Minibinder design against a Fibrobacteraceae phage tail tube protein

Target, the phage tail tube protein: MSHFATYDHTKVNISINGIAITDFNGDVTIEKQGDDFEVTEGSNGSVERYRMVRKLYTVTLPMMQTSPQINAIEALRVADENTGAGPYPFAITDLNGAYVLMGKGWIKNMGTATKGRAGTARTITLDVKAEIAFEGA

Starting binder, 65 residues: SLIRRLKGFSAEELMRWIRENGLSKTEISDILQNIYALAWDEGDEEAMDNVIQVLLQLAEEARRQ

A model of the two together, with the target as the first chain:
Amino acid sequence: MSHFATYDHTKVNISINGIAITDFNGDVTIEKQGDDFEVTEGSNGSVERYRMVRKLYTVTLPMMQTSPQINAIEALRVADENTGAGPYPFAITDLNGAYVLMGKGWIKNMGTATKGRAGTARTITLDVKAEIAFEGA
Amino acid sequence: SLIRRLKGFSAEELMRWIRENGLSKTEISDILQNIYALAWDEGDEEAMDNVIQVLLQLAEEARRQ
């Protein structure tokens, strides 16, 4: 079962490579990749269930199309593509909700640019390998 | 700068500084993320660990409330 969380972006601090990300047009989503358990069949026909320990997360940032922060994020993606410069430090903290996700981030997808009119989020997707993932109440 | 000075703090010193300055949880988060990014840029693993330790302690305190 995938762990799924949706956060009100006005209550959390988010940064990538030290750049504070604040210009959201929607809620940030964080999804742990893969299931916690996986079932396999042994060579003797037995069925085994193994706990899958995964530290990889998909983070979705629905940003305002007009945000200059998108340009900063795109610069990180281009640098990584051209030179292999990534990963970058990525952080989400919500100390009111006892949530911390920090680790190594890569921009997976810059989303679709929509020119001319605001109103549709530009959904930027990152893969994050967590150094720390803490979820409390 | 303030962030560079705080990067030199131990986890215990960081916790003390945070409590003494009456910071909101949002301000604390912002400062800690900035210290972490600076430490990352400079390869300062000790400072990165100190930030992680402080964040874990603060998150644990929030969970117990």
């Amino acid at each position: 079962m995938s762990h799924f969380a949706t956060y009100d972006h006005t209550k959390v601090n988010i940064s990538i490579n030290g750049i504070a990300i604040t210009d959201f047009n929607g809620d940030v989503t964080i999804e742990k990749q893969g299931d916690d358990f996986e079932v396999t069949e042994g060579s003797n026909g037995s069925v085994e269930r193994y706990r899958m320990v995964r530290k990889l997360y998909t983070v979705t940032l629905p940003m305002m199309q007009t945000s200059p922060q998108i340009n900063a994020i795109e610069a990180l993606r281009v640098a990584d593509e051209n030179t292999g410069a990534g990963p970058y430090p990525f952080a989400i903290t919500d100390l009111n909700g006892a949530y911390v996700l920090m680790g190594k981030g890569w921009i997976k997808n810059m989303g679709t640019a929509t020119k001319g009119r605001a109103g549709t989020a530009r959904t930027i997707t990152l893969d994050v390998k967590a150094e720390i993932a803490f979820e409390g109440a | 700068s303030l962030i560079r000075r705080l990067k030199g703090f131990s986890a215990e010193e960081l916790m003390r500084w945070i409590r003494e300055n009456g910071l909101s949880k949002t301000e604390i988060s912002d400062i800690l993320q900035n210290i972490y990014a600076l430490a990352w840029d400079e390869g300062d693993e000790e400072a990165m660990d100190n930030v992680i330790q402080v964040l874990l302690q603060l998150a644990e305190e929030a969970r117990r409330q």

The site is a set of target strands and their adjoining loops. Binder helix 3 runs from the target's L95 and N96, across the polar N13, S15 and T93, to Y88, P89 and K104. Binder helix 4 covers a more hydrophobic surface that includes target A98, M102, I132 and F134.

All structures and binding effects here are computed predictions, with no experimental measurements behind them. Each mutant is made from the current lead, meaning the best binder so far, and compared with it.

Y36V+W40Y is predicted to diminish binding. In the starting binder, Y36 lies against target P89 and M102, and W40 against target Y88, P89 and K104. The mutant has no reliable placement. Both side chains shrink, so reduced coverage around target P89 is a plausible cause.

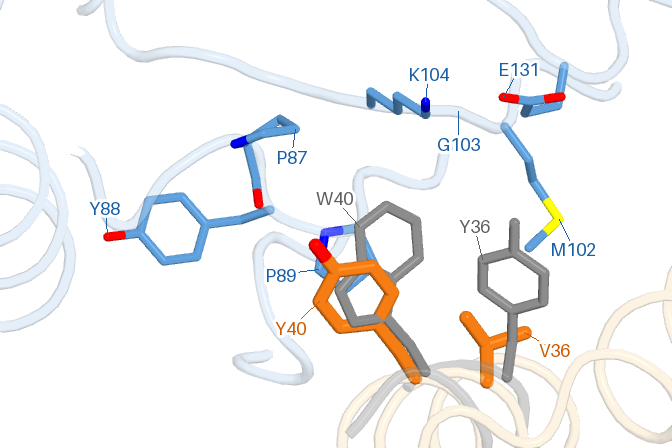
Y36V+W40Y laid onto the earlier pose near target Y88, P89, M102 and K104, with old side chains gray, new ones orange and target residues blue. Throughout, dashed lines are the polar contacts of just the one model drawn; some don't hold up in repeat predictions, and the text doesn't count them.

With L55Y+L58W, the modelled interaction gets weaker. On binder helix 4, L55 meets target T93 and M102, while L58 meets target L95. Two bulky aromatics may be hard to fit in their place, though the mutant's position is too uncertain to show this.

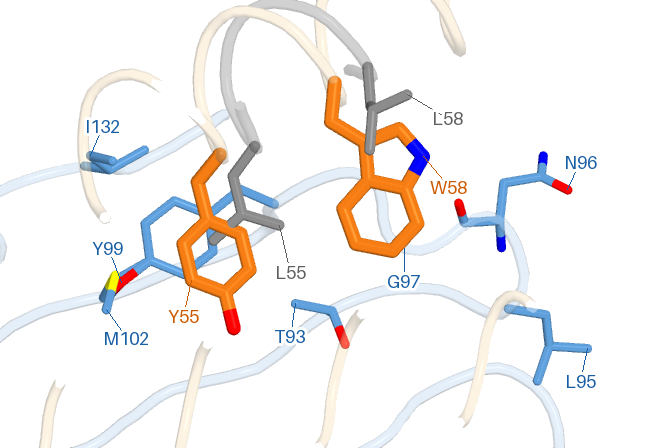
L55Y+L58W near target T93, L95, N96 and M102.

Q33Y+R63F is predicted to be damaging. Binder Q33 hydrogen bonds to the target's N13 backbone, S15 and T93, and binder R63 touches target G136. No dependable pose emerges. Tyrosine probably cannot reproduce the bonding of glutamine's amide, which both donates and accepts, but R63F may also contribute.

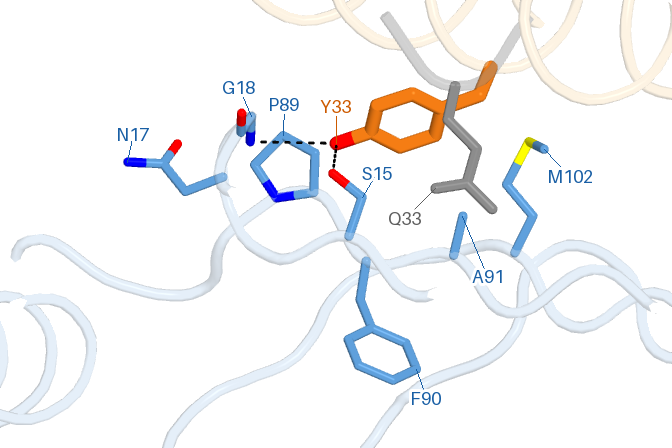
Q33Y beside target S15, N17, P89 and A91.

W40F+L55M is predicted to boost binding, and the mutant becomes the current lead. Binder F40 keeps the tryptophan's contacts with target Y88, P89 and K104. Binder M55 still meets target T93 and M102 and now also reaches L95 and V100, suggesting that a longer, flexible chain fills this surface better. Neither mutation is tested alone. Elsewhere, binder Y36, I52 and E60 gain contacts with target G103, M102 and F134, respectively, while binder T26 loses its backbone hydrogen bond to target N13.

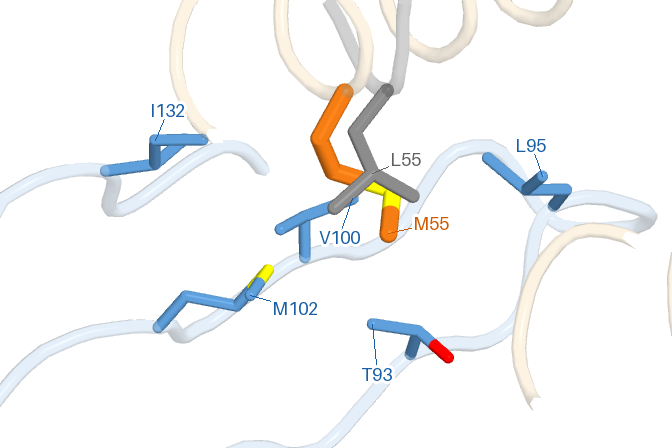
L55M among target T93, L95, V100 and M102.

The modelled interaction weakens with K25M+L56F. Binder position 25 still meets target L95 and N96, and position 56 still meets target I132 and F134. Binder R63 loses touch with target G136, but otherwise the contacts offer little explanation.

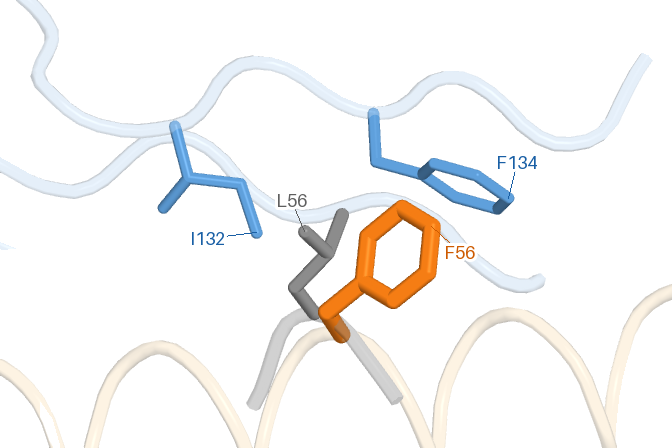
L56F beside target I132 and F134.

A37G is predicted to diminish binding sharply. Binder A37 only grazes target N17, G18 and P89, yet the mutant cannot be placed with confidence. Alanine favors a helix and glycine loosens one, so the cost may lie in the stability of helix 3.

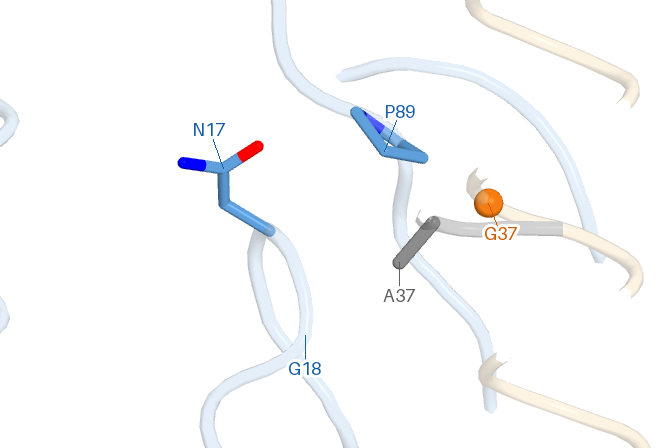
A37G near target N17, G18 and P89.

For I28W+F40E, the prediction is weaker binding. The binder adopts a different pose, with position 28 moving from target L95 to I132. Binder E40 gives up the ring's contacts with target Y88, P89 and K104 and merely brushes A137. Either the added bulk or the exchange of a ring for a charge could drive the shift.

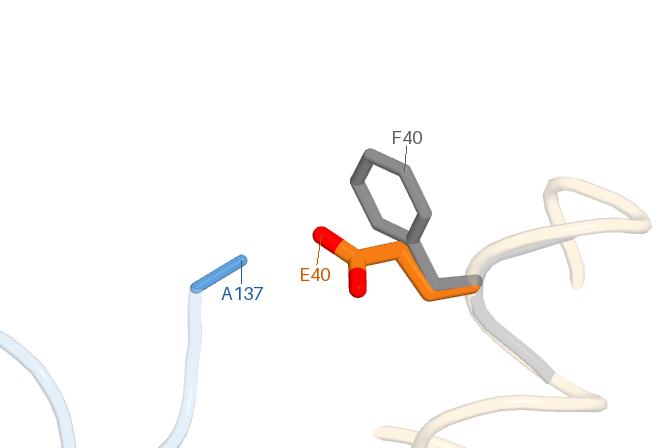
F40E near target A137, with the old binder laid onto the new pose.

L58F+A62E is predicted to be damaging. Binder F58 stays on target L95, and binder E62 adds target L95 and N96 to the alanine's contact with A98. The wider contact may come at the price of drawing a carboxylate out of water and against nonpolar side chains.

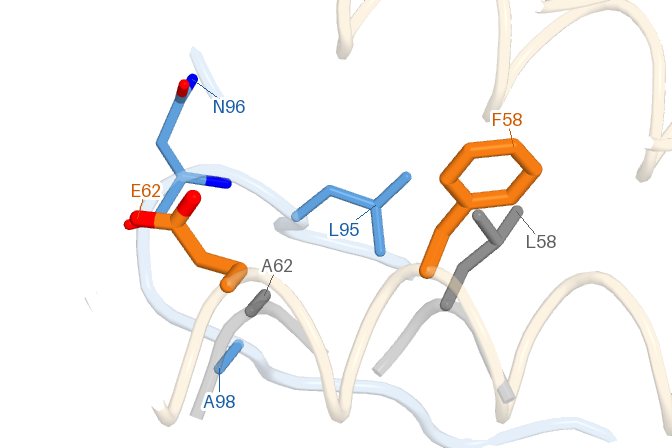
L58F+A62E beside target L95, N96 and A98.

T26D+I52H makes the modelled interaction much weaker. In the current lead, T26 sits just within reach of target N13, and I52 rests on target M102, E131 and I132. The mutant has no trustworthy pose. Polar histidine may suit that largely hydrophobic patch poorly, although the new charge at binder position 26 could matter too.

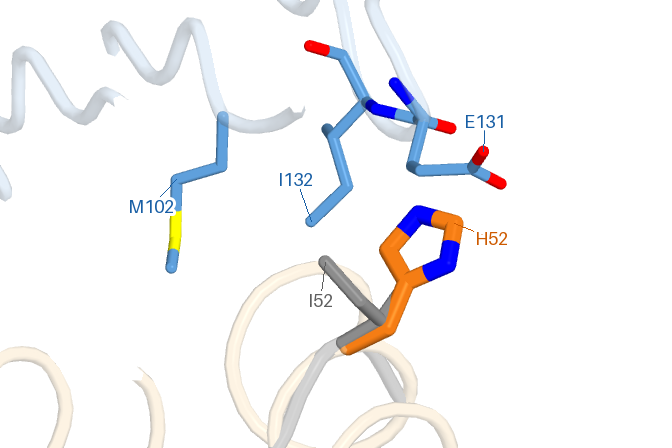
I52H laid onto the earlier pose near target M102, E131 and I132.

A37S+L58Y is expected to diminish binding. Binder S37 gains a hydrogen bond to the target's G18 backbone, binder Y58 remains on target L95, and binder F40 picks up target P87. These contacts do not explain the decline. Serine's lower helix preference might, as might an aromatic at position 58, a feature shared with two earlier setbacks.

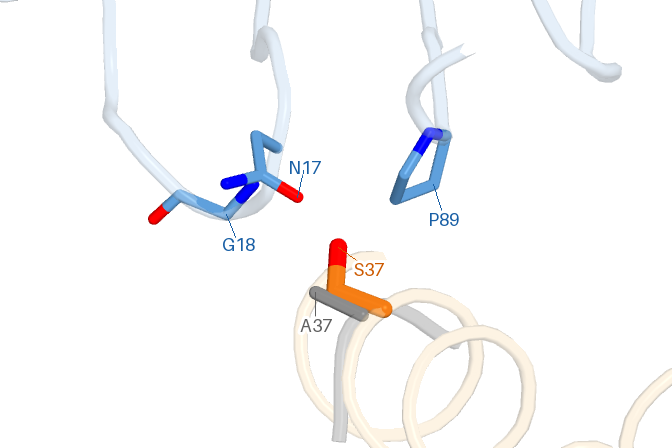
A37S beside target N17, G18 and P89.

A37L is predicted to be severely damaging. Leucine replaces the binder's methyl group near target N17, G18 and P89, and no convincing pose results. Taken with the glycine and serine mutants, this suggests that position 37 needs a residue that is both small and helix-forming.

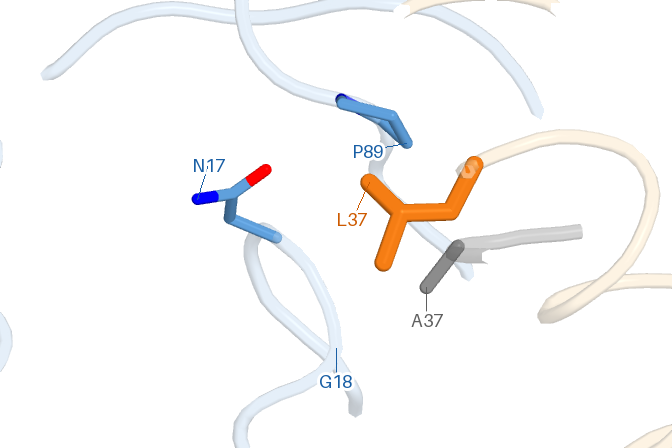
A37L near target N17, G18 and P89.

With T26S+I52M, the modelled interaction gets much stronger, and both mutations join the current lead. Binder S26 restores the backbone hydrogen bond to target N13 and adds one from its side chain, perhaps because it approaches more easily without threonine's methyl. Binder M52 keeps target E131 and I132 but loses M102. The bonds to N13 are an appealing explanation, though the methionine's share cannot be separated.

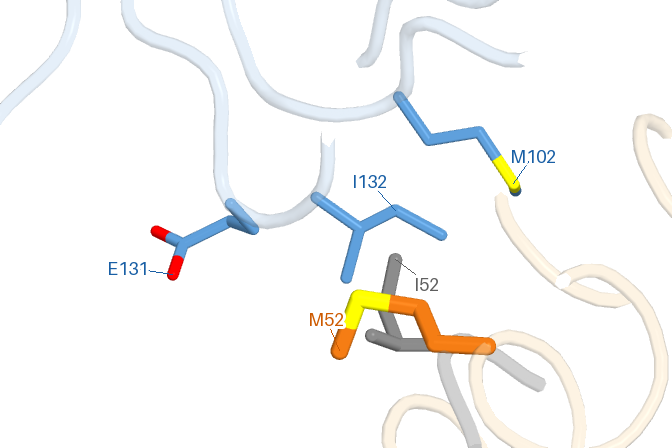
I52M beside target M102, E131 and I132.

K25G+R63N is predicted to diminish binding. Glycine removes most of the binder lysine's contact with target L95 and N96. Binder N63 retains target F134 and G136, adds A98 and hydrogen bonds to the A137 backbone. Those gains seem to be outweighed, especially as binder A37 and F40 also lose their packing against target P89 and Y88, respectively.

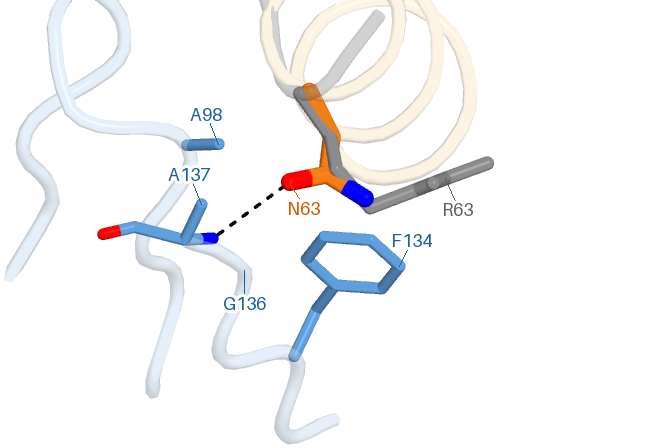
R63N among target A98, F134, G136 and A137.

Predicted binding falls steeply with K25R+F40N. Binder R25 leaves target N96 and hardly reaches L95. Binder N40 keeps target P89 and hydrogen bonds to K104, but lacks the ring's packing against Y88 and K104. Among other shifts, binder I28 comes away from target L95. Both ends of the helix 3 contact appear to lose nonpolar cover.

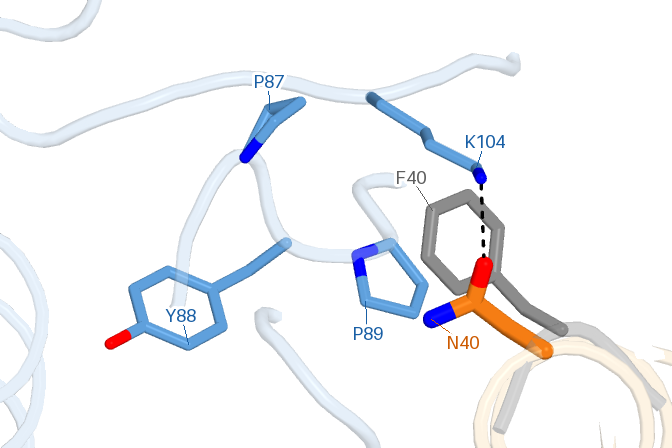
F40N near target Y88, P89 and K104.

S26N+M52D is predicted to be highly damaging. It replaces the binder serine that bonds to target N13 and the methionine that lies on target E131 and I132. Without a reliable pose the cause is uncertain, but aspartate could be repelled by E131 and offers little to hydrophobic I132.

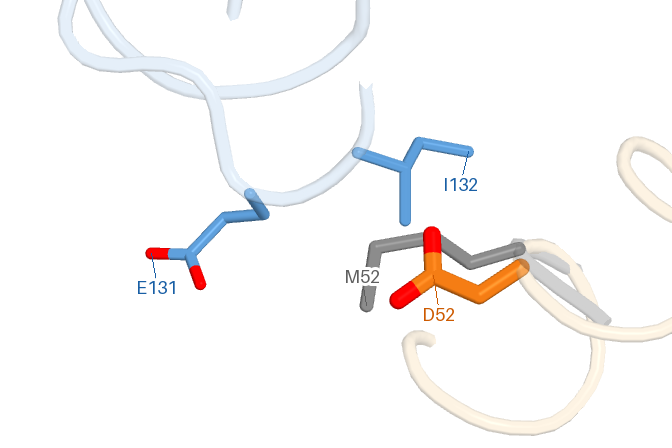
M52D laid onto the earlier pose beside target E131 and I132.

K25R+R63A greatly weakens the modelled interaction. Binder A63 still meets target F134 and G136, while binder R25 keeps target N96 but loses L95. As in the other K25R mutant, binder I28, Q33 and A37 lose packing against target L95, N13 and P89, respectively, despite gains elsewhere. The repeated pattern suggests that arginine unsettles helix 3, although it is never tested alone.

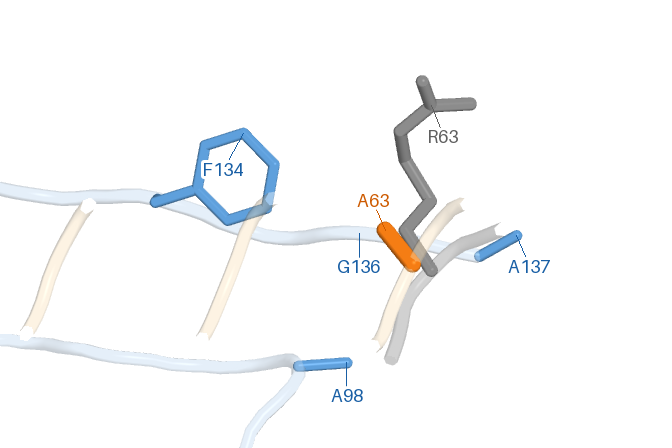
R63A near target A98, F134 and G136.

S29Y+F40I is expected to diminish binding greatly. In the current lead, the small S29 fits against target N13 and hydrogen bonds to T93, while F40 covers target Y88, P89 and K104. The mutant's placement is unresolved. Tyrosine may crowd the polar strands, and branched isoleucine may be a poor substitute for a flat ring.

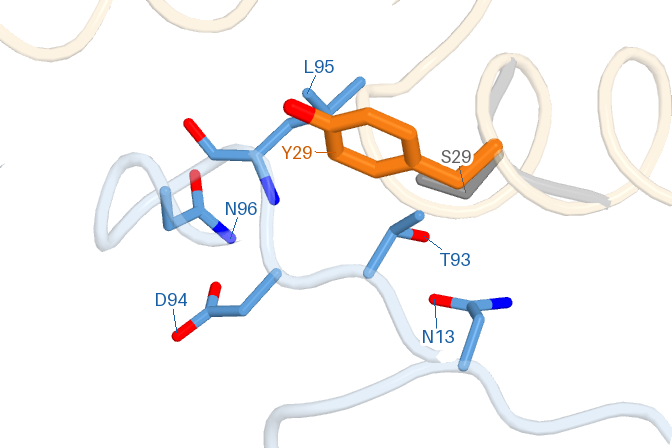
S29Y laid onto the earlier pose near target N13, T93 and L95.

With K25E+A59V, the modelled interaction gets far weaker. Binder E25 holds target L95 but loses N96. Binder V59 adds target V100 to its contacts with A98 and F134, while binder M55 loses target L95. The charge reversal or crowding by valine could be responsible, but these modest contact changes do not account for so large a drop.

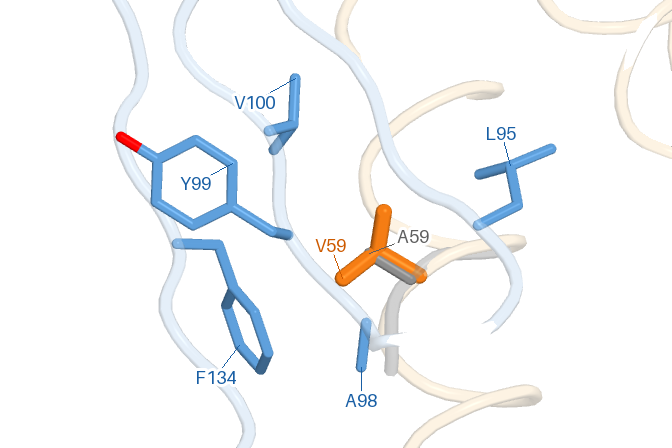
A59V among target A98, V100 and F134.

D41N is predicted to be advantageous and is carried forward. Binder D41, on helix 3, has no consistent target contact, whereas N41 hydrogen bonds to target N17 and rests against P89. The gain belongs to this single mutation. A likely reason is that the amide keeps aspartate's size while shedding its charge and adding a hydrogen bond donor.

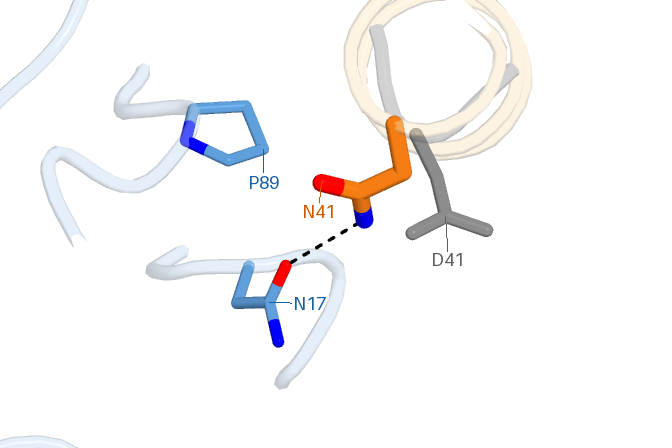
D41N beside target N17 and P89.

The best design overall carries T26S+W40F+D41N+I52M+L55M. It is predicted to bind far better than the starting binder, and its interface is modelled with confidence.

Final binder: SLIRRLKGFSAEELMRWIRENGLSKSEISDILQNIYALAFNEGDEEAMDNVMQVMLQLAEEARRQ

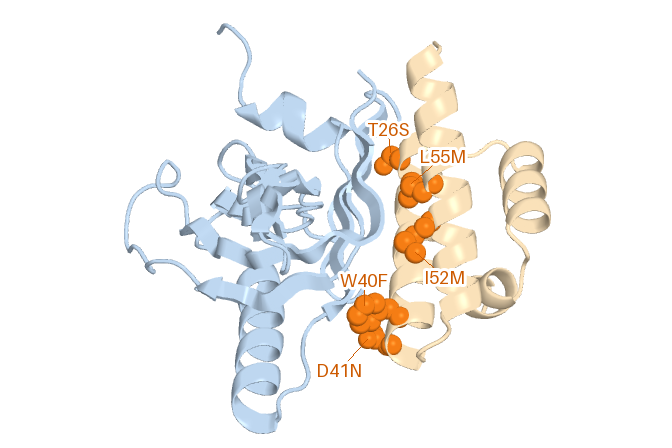
The whole final complex, with the target pale blue, the binder pale orange and side chains that differ from the start as orange spheres.

On helix 3, the predictions favor compact polar side chains facing the target's polar residues. Binder S26 and D30 bond to target N13, binder S29 to target T93, binder Q33 to target N13, S15 and T93, and binder N41 to target N17. Around target P89 they favor the binder's aromatic Y36 and F40, with alanine at position 37. Binder K25 and I28 cover target L95 at the other end.

On helix 4, the predictions favor aliphatic side chains: methionine at 52 against target E131 and I132, methionine at 55 across target T93, L95, V100 and M102, leucines at 56 and 58, and alanines at 59 and 62, with R63 retained beside target F134 and G136. The clearest things to avoid are glycine and leucine at binder position 37. Paired mutations also argue, less directly, against replacing binder K25 or Q33, adding bulk at 29, removing the rings at 36 and 40, making 52 polar or charged, and placing aromatics at 55, 56 or 58.